# Side-chain recognition between a minibinder and an Ig-like domain-containing protein

The target, a sequence from an Ig-like domain-containing protein of Streptosporangiales: MTATLLAGCLVLATSCGGAAPAERASTVPAKPPAVAEPVTTTPTTSPKKGPEPVKPTGNAINVHKVRWTKAKAVSKRKVQLTWWSGVAPCTVLDRVKVKETAKLVTVTLYEGTAPKARNVSCIMIAIEKTTTITLKKPLGKRKVVDGAR

The starting design, a minibinder of 94 residues: GASWRVEVFYVESEADLERFLDARESVPVSSRPSYNRPSIDFPPPDASRAEVRAILLAEFEKYGGKIKLAFPYKDGNGSFPAENFNNAAEFFRQ

Computed backbone of the complex, before any changes:
């Protein structure tokens, strides 16, 4: 006749200190704040399609200036601008202002929303876009500067 | 004002995309934005990780493996400003 009982080994889980649960989300900490710098990982090896080339629509609403990140001469009279933009139709290139002087080419990009997207919400995605302008005179040694300062 | 915030993710790899998805899942469904996306078939705020991942991966590949994602979400009973959802560039300009 076996009557020996095993005592329960359940240890009381007394954790003192440390667990300061900010589980009351009275402020916003669903997670630790994202770091400003992304964590770098091994790049994808798949072929990149590259920035999306676009042309001015000329009919955007709520138009504002946007800075470009790169200007590249692609021929004697053509300069390609690259900038961070959003997805159409919420973000479209409206027009490009080009002012040429003897020393400078000033390029100002204007973006807005397509009229059909006036009350549309788009996913908050930023993509690189390009647009190419044609100069009245060859670029030569002139500097390309941003008019959106 | 608005009681909301935005987290920005610079995505150059699939691992970076997974960090976005982790952050999205850490936020209650009621605090997530609803999107109208004529050029993107984006599922509702309660969409599964797999559904959201599939859509964003397609966009990531379409744009050459280099995008930024903004994740706006509400603080409790906050609200989103309507104009910020029409202009993604405003979220990324500073």
């Amino acid at each position: 006749m076996t009557a020996t009982l095993l005592a329960g080994c359940l240890v009381l889980a007394t954790s003192c200190g440390g667990a300061a649960p900010a589980e009351r989300a009275s402020t916003v900490p669903a997670k630790p704040p994202a770091v400003a710098e992304p964590v770098t990982t091994t790049p994808t090896t798949s072929p990149k399609k590259g920035p999306e080339p676009v042309k001015p629509t000329g009919n955007a609403i709520n138009v504002h200036k946007v800075r470009w990140t790169k200007a590249k001469a692609v021929s004697k009279r053509k300069v390609q601008l690259t900038w961070w933009s959003g997805v159409a139709p919420c973000t479209v290139l409206d027009r490009v202002k080009v002012k040429e002087t003897a020393k400078l080419v000033t390029v100002t990009l204007y973006e807005g929303t397509a009229p059909k997207a006036r009350n549309v919400s788009c996913i908050m995605i930023a993509i690189e876009k390009t647009t190419t302008i044609t100069l009245k005179k060859p670029l030569g040694k002139r500097k390309v500067v941003d008019g959106a300062r | 004002g608005a009681s909301w915030r935005v987290e920005v993710f610079y995505v150059e790899s699939e691992a970076d995309l997974e960090r976005f998805l982790d952050a999205r899942e850490s936020v209650p469904v009621s605090s997530r934005p609803s999107y109208n996306r004529p050029s993107i078939d984006f599922p509702p705020p309660d969409a599964s990780r797999a559904e959201v991942r599939a859509i964003l991966l397609a966009e990531f590949e379409k744009y050459g493996g280099k995008i930024k994602l903004a994740f706006p979400y509400k603080d409790g009973n906050g609200s989103f400003p309507a104009e910020n959802f029409n202009n993604a560039a405003e979220f990324f300009r500073q």

The site centred on a hydrophobic stretch of the target, I123 to I127, where a loop ran into a strand, with target W84 nearby. The binder's second strand paired with this stretch through the backbones of K68 and A70, while its second and third helices supplied side chains around it. All structures and effects on binding described here were computed, and none was measured.

Each variant was made from the best design so far, the incumbent. Its changes were carried forward only if it became the incumbent in turn.

## The paired strand and its flanks

The first variant combined K62→E in helix 2 with K68→Y in strand 2. Binder K62 had grazed target K49, while K68 lay against target W84 and A126. Once both changes were made, the binder was predicted to grip far more loosely than the starting design. No reliable pose emerged, so contacts could not explain the loss, and neither change could be blamed alone.

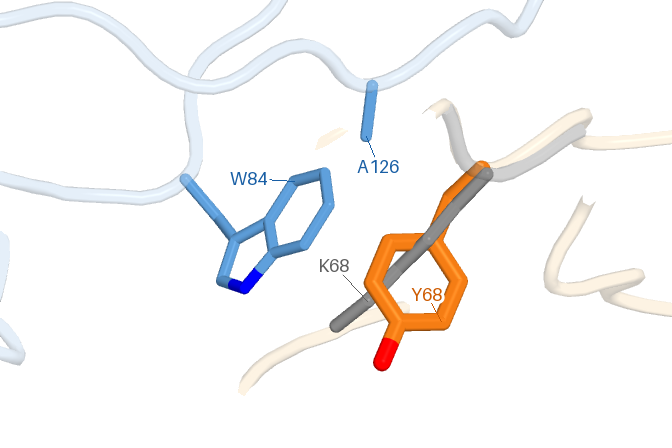
K68→Y is shown with the variant laid onto the earlier pose, the old side chain gray, the new one orange, and target W84 and A126 blue. Throughout, dashed lines are the polar contacts of just the one model drawn; the text follows the consensus of the predictions, so the two can differ.

A15→E altered a helix 1 position with no lasting target contact, and the accompanying F85→L altered a loop residue resting on target M124. Against the incumbent, this variant roughly tied on predicted affinity. The pose shifted, but leucine still met M124, suggesting that an aliphatic side chain could serve there in place of a ring.

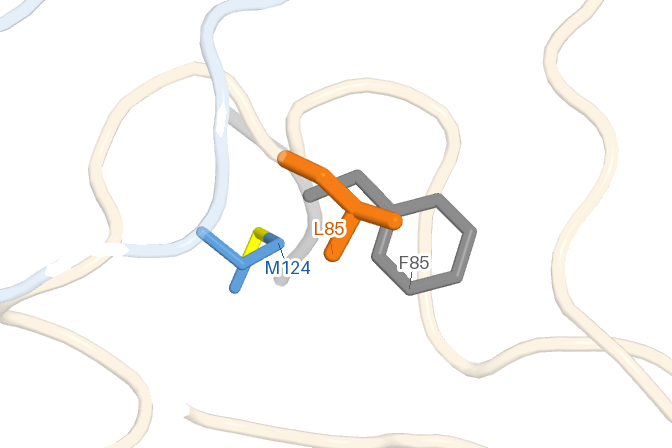
F85→L is shown beside target M124, with the old binder laid onto the new pose.

L56→Y replaced a helix 2 leucine that only brushed target I123. The predicted effect on the binder's hold was a tightening, and the variant became the incumbent. Tyrosine packed against target I123 and I125, and in the shifted pose binder I40 gained contact with target C122 and a backbone hydrogen bond to I123. The larger side chain probably covered hydrophobic surface that leucine could scarcely reach.

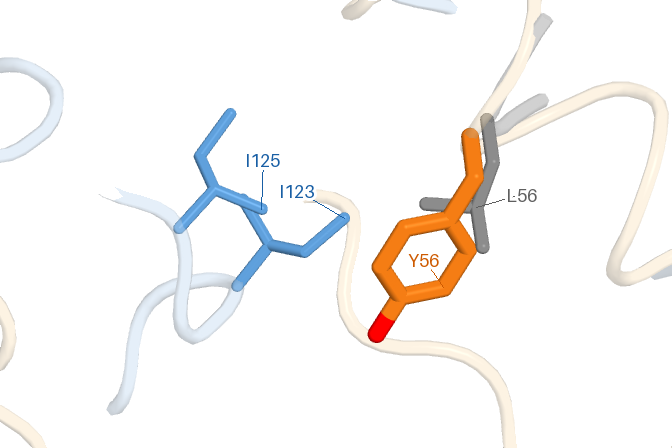
L56→Y is shown with target I123 and I125, the old binder overlaid on the new pose.

Y73→L changed a strand 2 residue that had no steady contact with the target. With leucine in place, the binder was expected to grip more loosely than the incumbent. The pose moved, but leucine made no steady contact either, leaving the loss without a direct explanation.

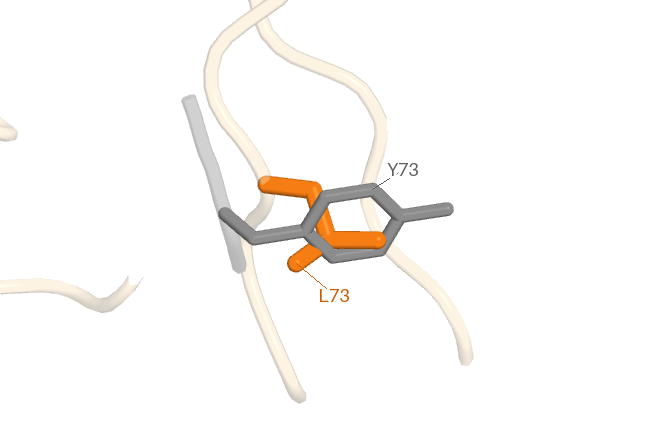
Y73→L is shown with the old binder laid onto the new pose and no target residue near enough to draw.

K68→F replaced the strand 2 lysine lying on target W84 and A126. Against the incumbent, the variant lost on computed affinity. Phenylalanine kept both contacts and the backbone hydrogen bond to A126, but the pose shifted, and binder K66 left W84 as binder Y10 arrived. A rigid ring may have fitted beside the tryptophan less well than lysine's flexible chain, a reading consistent with the earlier tyrosine variant.

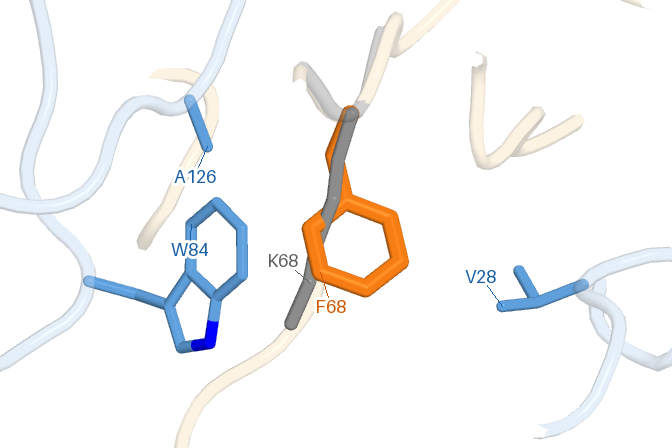
K68→F is shown with target V28, W84 and A126, the old binder overlaid on the new pose.

## Around the target's isoleucines

E59→Q exchanged a helix 2 glutamate, which lay against target I125, for its neutral amide. The modelled hold became tighter, and this variant took over as incumbent. Glutamine reached both target I123 and I125, and the adjusted pose brought binder N87 onto target T91. The likely benefit was the removal of a charge from a hydrophobic patch, since stripping water from a carboxylate is costly.

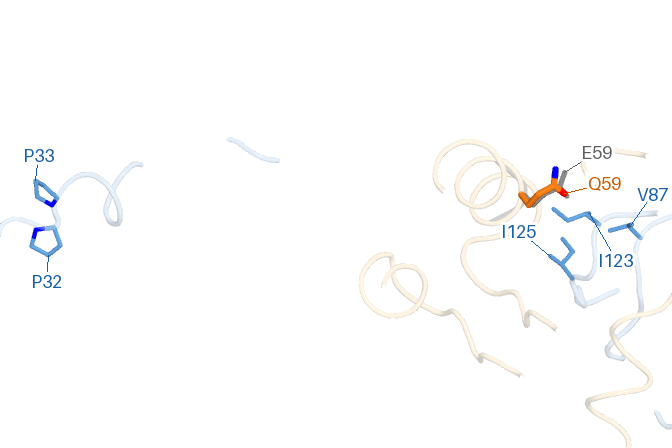
E59→Q is shown among target P32, P33, V87, I123 and I125.

A70→M lengthened a strand 2 residue that touched target M124 and shared a backbone hydrogen bond with it. After this change, the binder was predicted to grip about as tightly as the incumbent. Methionine preserved both interactions, which suggested that the position worked mainly through its backbone.

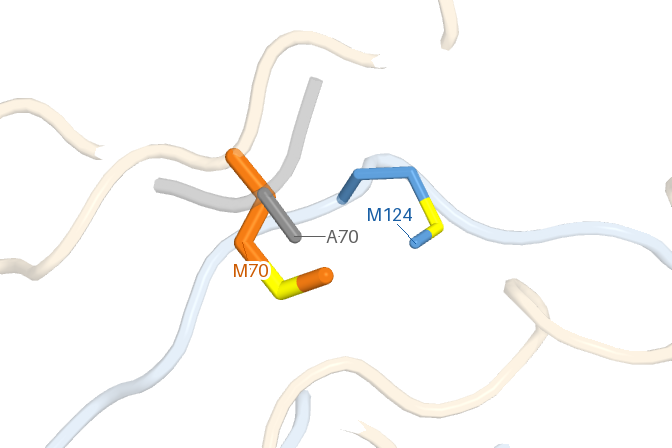
A70→M is shown next to target M124.

Y63→H replaced the helix 2 tyrosine that spanned target V87, I125 and I127. In predicted affinity, the variant was about level with the incumbent. Histidine retained only the I127 contact, so a smaller, more polar ring was apparently sufficient.

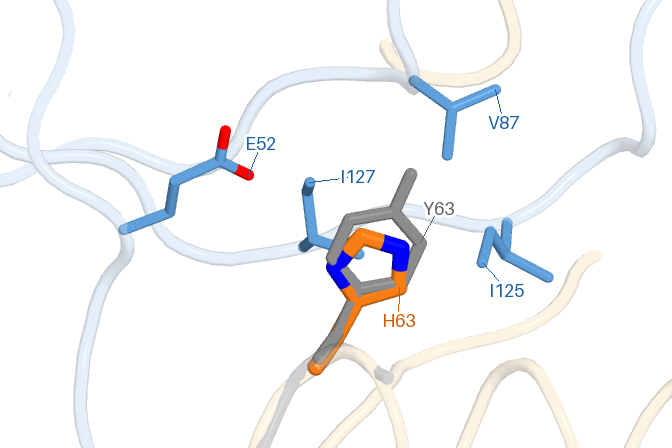
Y63→H is shown with target E52, V87, I125 and I127, the old binder overlaid on the new pose.

F42→E was made together with I55→W. Binder F42, in a loop, had covered target S121 through M124, whereas I55 in helix 2 only skimmed I123. The computed effect was a looser hold. Glutamate kept I123 alone, and tryptophan still hardly reached it. Trading a broad nonpolar face for a charge was the plausible cost, although the changes were not tested separately.

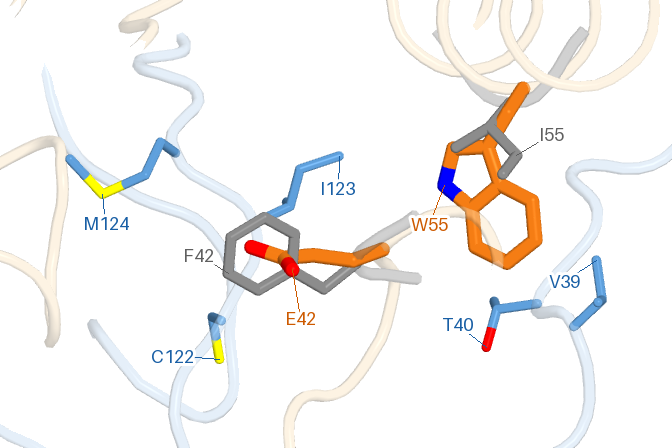
F42→E and I55→W are shown with target V39, T40, C122, I123 and M124, the old binder overlaid on the new pose.

Y56→Q, at the tyrosine covering target I123 and I125, was paired with R93→K, at a loop residue in marginal contact with target H64. Once both were made, the binder was expected to grip less tightly than the incumbent. Glutamine merely grazed I123, and lysine found no steady partner. The result fitted a need for hydrophobic bulk at position 56, though the lysine may have contributed.

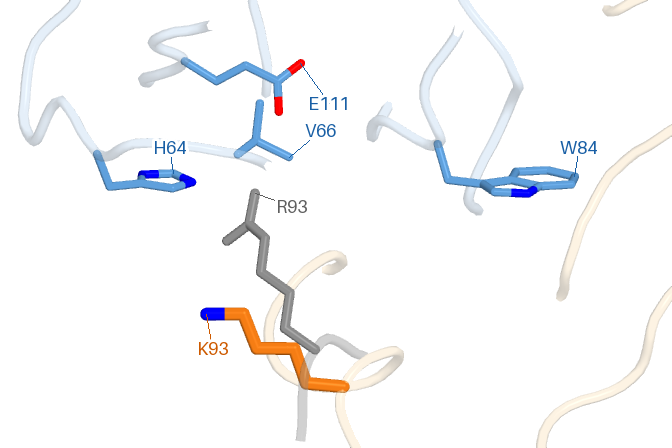
R93→K is shown with target H64, V66, W84 and E111.

## The loops facing target N119 to C122

N86→F replaced a binder loop asparagine that rested on target C90. Against the incumbent, the variant approximately tied on modelled affinity. In a shifted pose, phenylalanine lay on target S121 instead, perhaps exchanging one contact for another of similar worth.

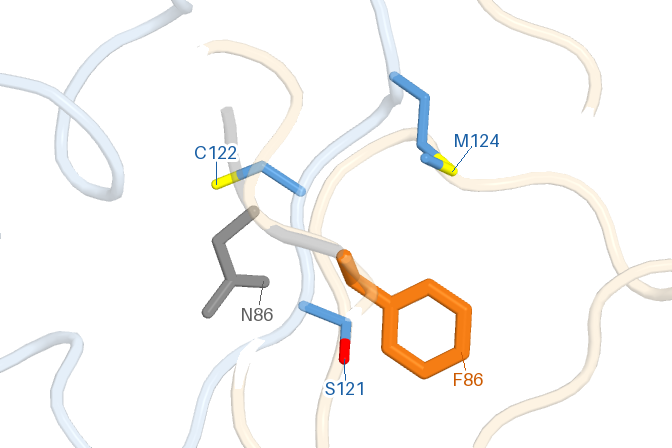
N86→F is shown with target S121, C122 and M124, the old binder overlaid on the new pose.

Y35→F and N86→M changed two loop residues that had touched target S121 and C90, respectively. The predicted hold was neither appreciably tighter nor looser. Binder F35 kept S121 and added target M124, while M86 had no lasting contact. The changes may have offset each other, or each may have mattered little.

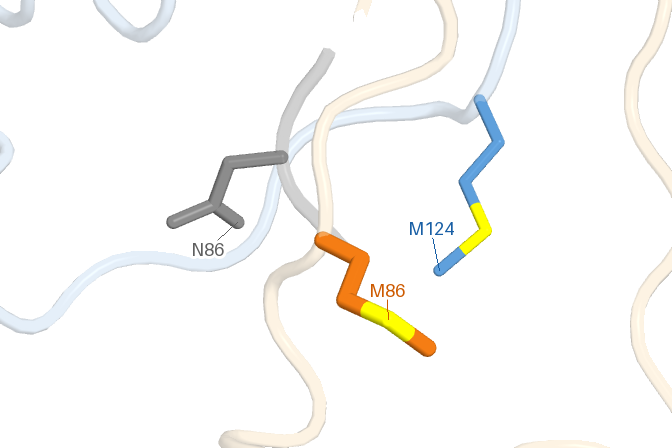
N86→M is shown with target M124, the old binder overlaid on the new pose.

Y10→R, at a strand 1 position without steady target contact, came with R37→N, at a loop residue leaning on target N119. With both in place, the binder was predicted to grip more tightly, and it became the incumbent. Binder N37 kept the N119 contact and formed hydrogen bonds to that residue's backbone and to target S121. As the pose shifted, binder N84 met N119 and F85 engaged S121, while A88 left target M124 and I125. A short amide probably suited this polar loop, but R10, though it made no steady contact, could not be excluded as a contributor.

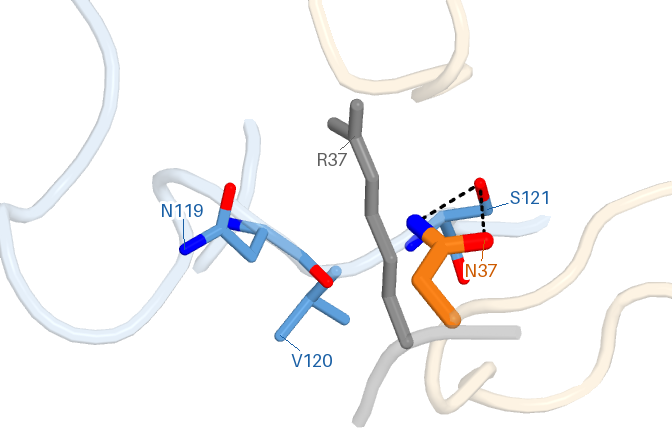
R37→N is shown with target N119, V120 and S121.

## Strand 2 and the face of helix 2

L69→R replaced a strand 2 leucine in light contact with target M124 and I125. Against the incumbent, the variant lost heavily on predicted affinity. It could not be placed on the target with confidence, so any reason was conjectural. A charged side chain may have disturbed the binder's own packing or its approach to the hydrophobic strand.

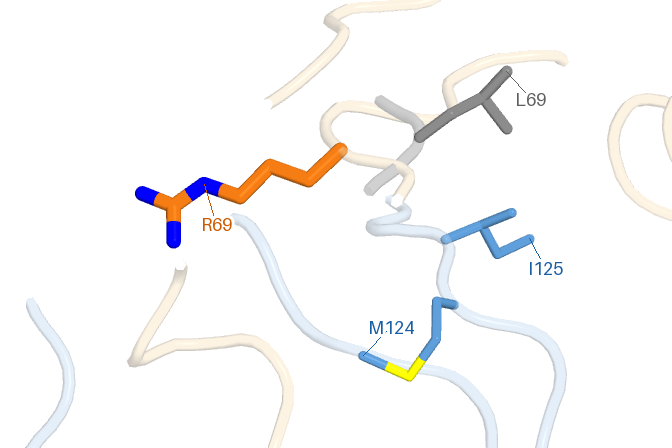
L69→R is shown with target M124 and I125, the variant overlaid on the earlier pose.

K62→Y changed a helix 2 lysine that had no steady target partner in the incumbent. The effect on the computed hold was a loosening. Tyrosine reached target P47, but in the altered pose binder N84 and F85 lost their contacts with target N119 and S121. The contacts gained, including binder R93 with target H64, apparently did not repay that loss.

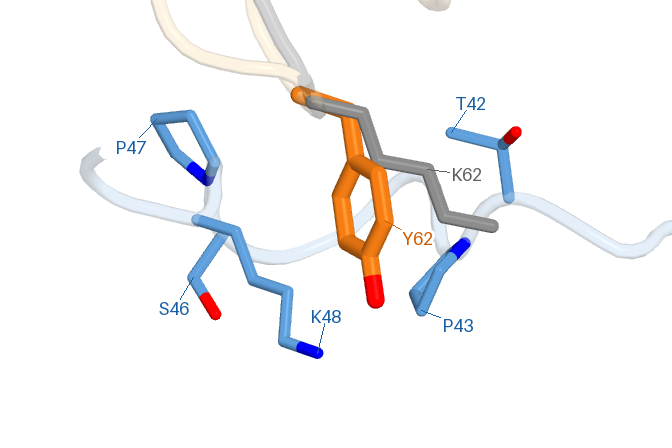
K62→Y is shown with target T42, P43, S46, P47 and K48, the old binder overlaid on the new pose.

Q59→L replaced the helix 2 glutamine lying on target I123 and I125. Once it was made, the binder was expected to grip about as tightly as the incumbent. Leucine touched the same pair, supporting the inference that avoiding glutamate's charge mattered more here than having an amide.

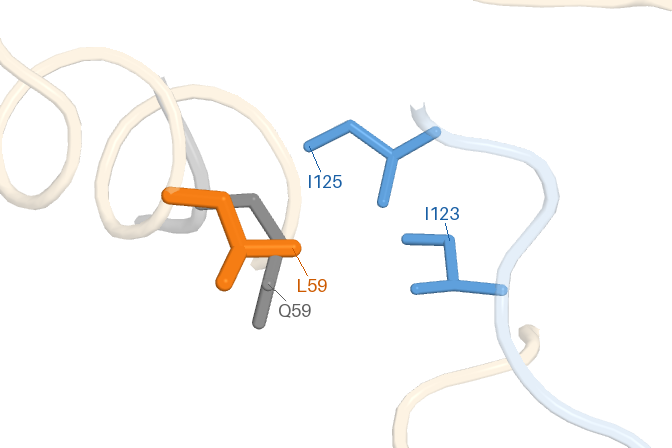
Q59→L is shown beside target I123 and I125.

Y63→V shortened the helix 2 residue that covered target V87, I125 and I127. In computed affinity, the variant fell far behind the incumbent. Valine kept only I127, and the binder loop at S39 to D41 rearranged its contacts as the pose moved. Histidine had also kept only I127 without a predicted penalty, so the difference probably lay in the reach and shape of a ring, or in valine's poor fit to a helix.

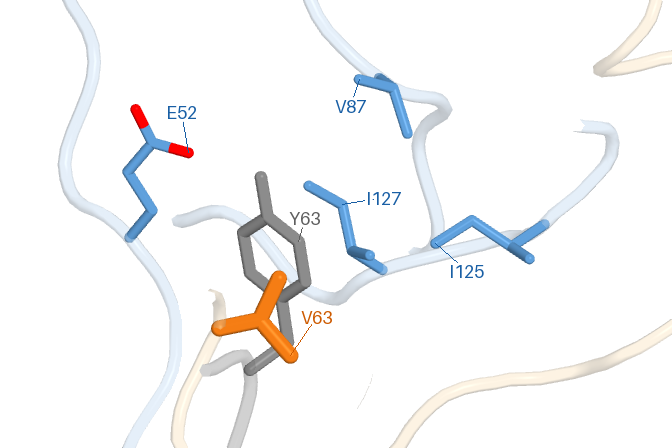
Y63→V is shown with target E52, V87, I125 and I127.

I67→V trimmed a strand 2 residue that lightly touched target W84 and I125 through I127. The modelled hold was essentially unchanged. Valine settled against I125 while binder Y56 and Y63 lost contact with it, suggesting that packing had simply been redistributed.

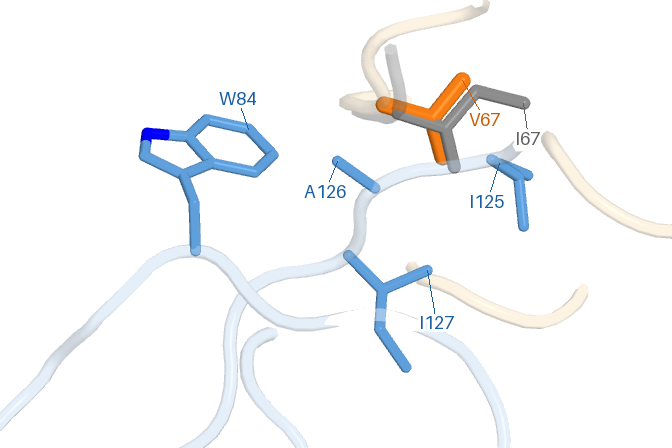
I67→V is shown with target W84, I125, A126 and I127.

## The interface as a whole

The best design carried Y10→R, R37→N, L56→Y and E59→Q. It was predicted to bind far better than the starting design, with a confidently modelled interface.

Its sequence: GASWRVEVFRVESEADLERFLDARESVPVSSRPSYNNPSIDFPPPDASRAEVRAIYLAQFEKYGGKIKLAFPYKDGNGSFPAENFNNAAEFFRQ

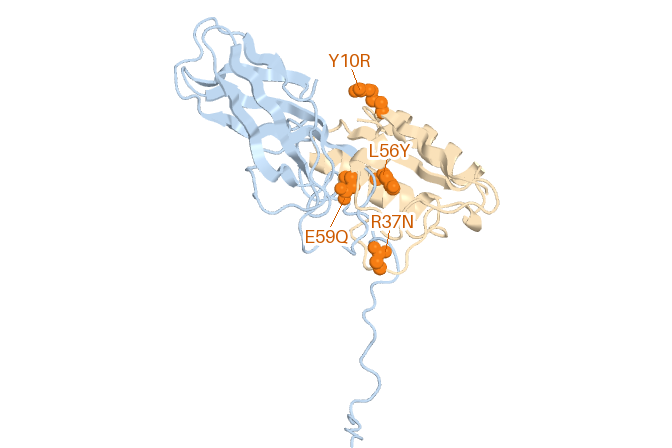
The final complex is shown with the target pale blue, the binder pale orange, and the side chains that differ from the start as orange spheres.

The predictions favored a binder that paired with the target's backbone and covered the hydrophobic side chains alongside it. Binder K68 and A70 made backbone hydrogen bonds to target A126 and M124, and binder P38, I40 and F85 continued the pairing along target S121 to I123. Binder F42, F85, F91 and F92 gathered around target M124, with leucine tolerated at 85 in an earlier design.

Over the target's isoleucines, the favored helix had a large aromatic residue at 56, an uncharged glutamine or leucine at 59, and a ring at 63. At the polar target loop, binder N37, N84 and N86 supplied hydrogen bonds, although the benefit of N37 was seen only together with R10.

The predictions argued most strongly against arginine at binder position 69, valine at 63, and the pairing of E62 with Y68. They also disfavored phenylalanine at 68, tyrosine at 62, leucine at 73, and the double changes that put glutamate at 42 or glutamine at 56. Extra hydrophobic bulk at 70 or 86 brought no predicted gain.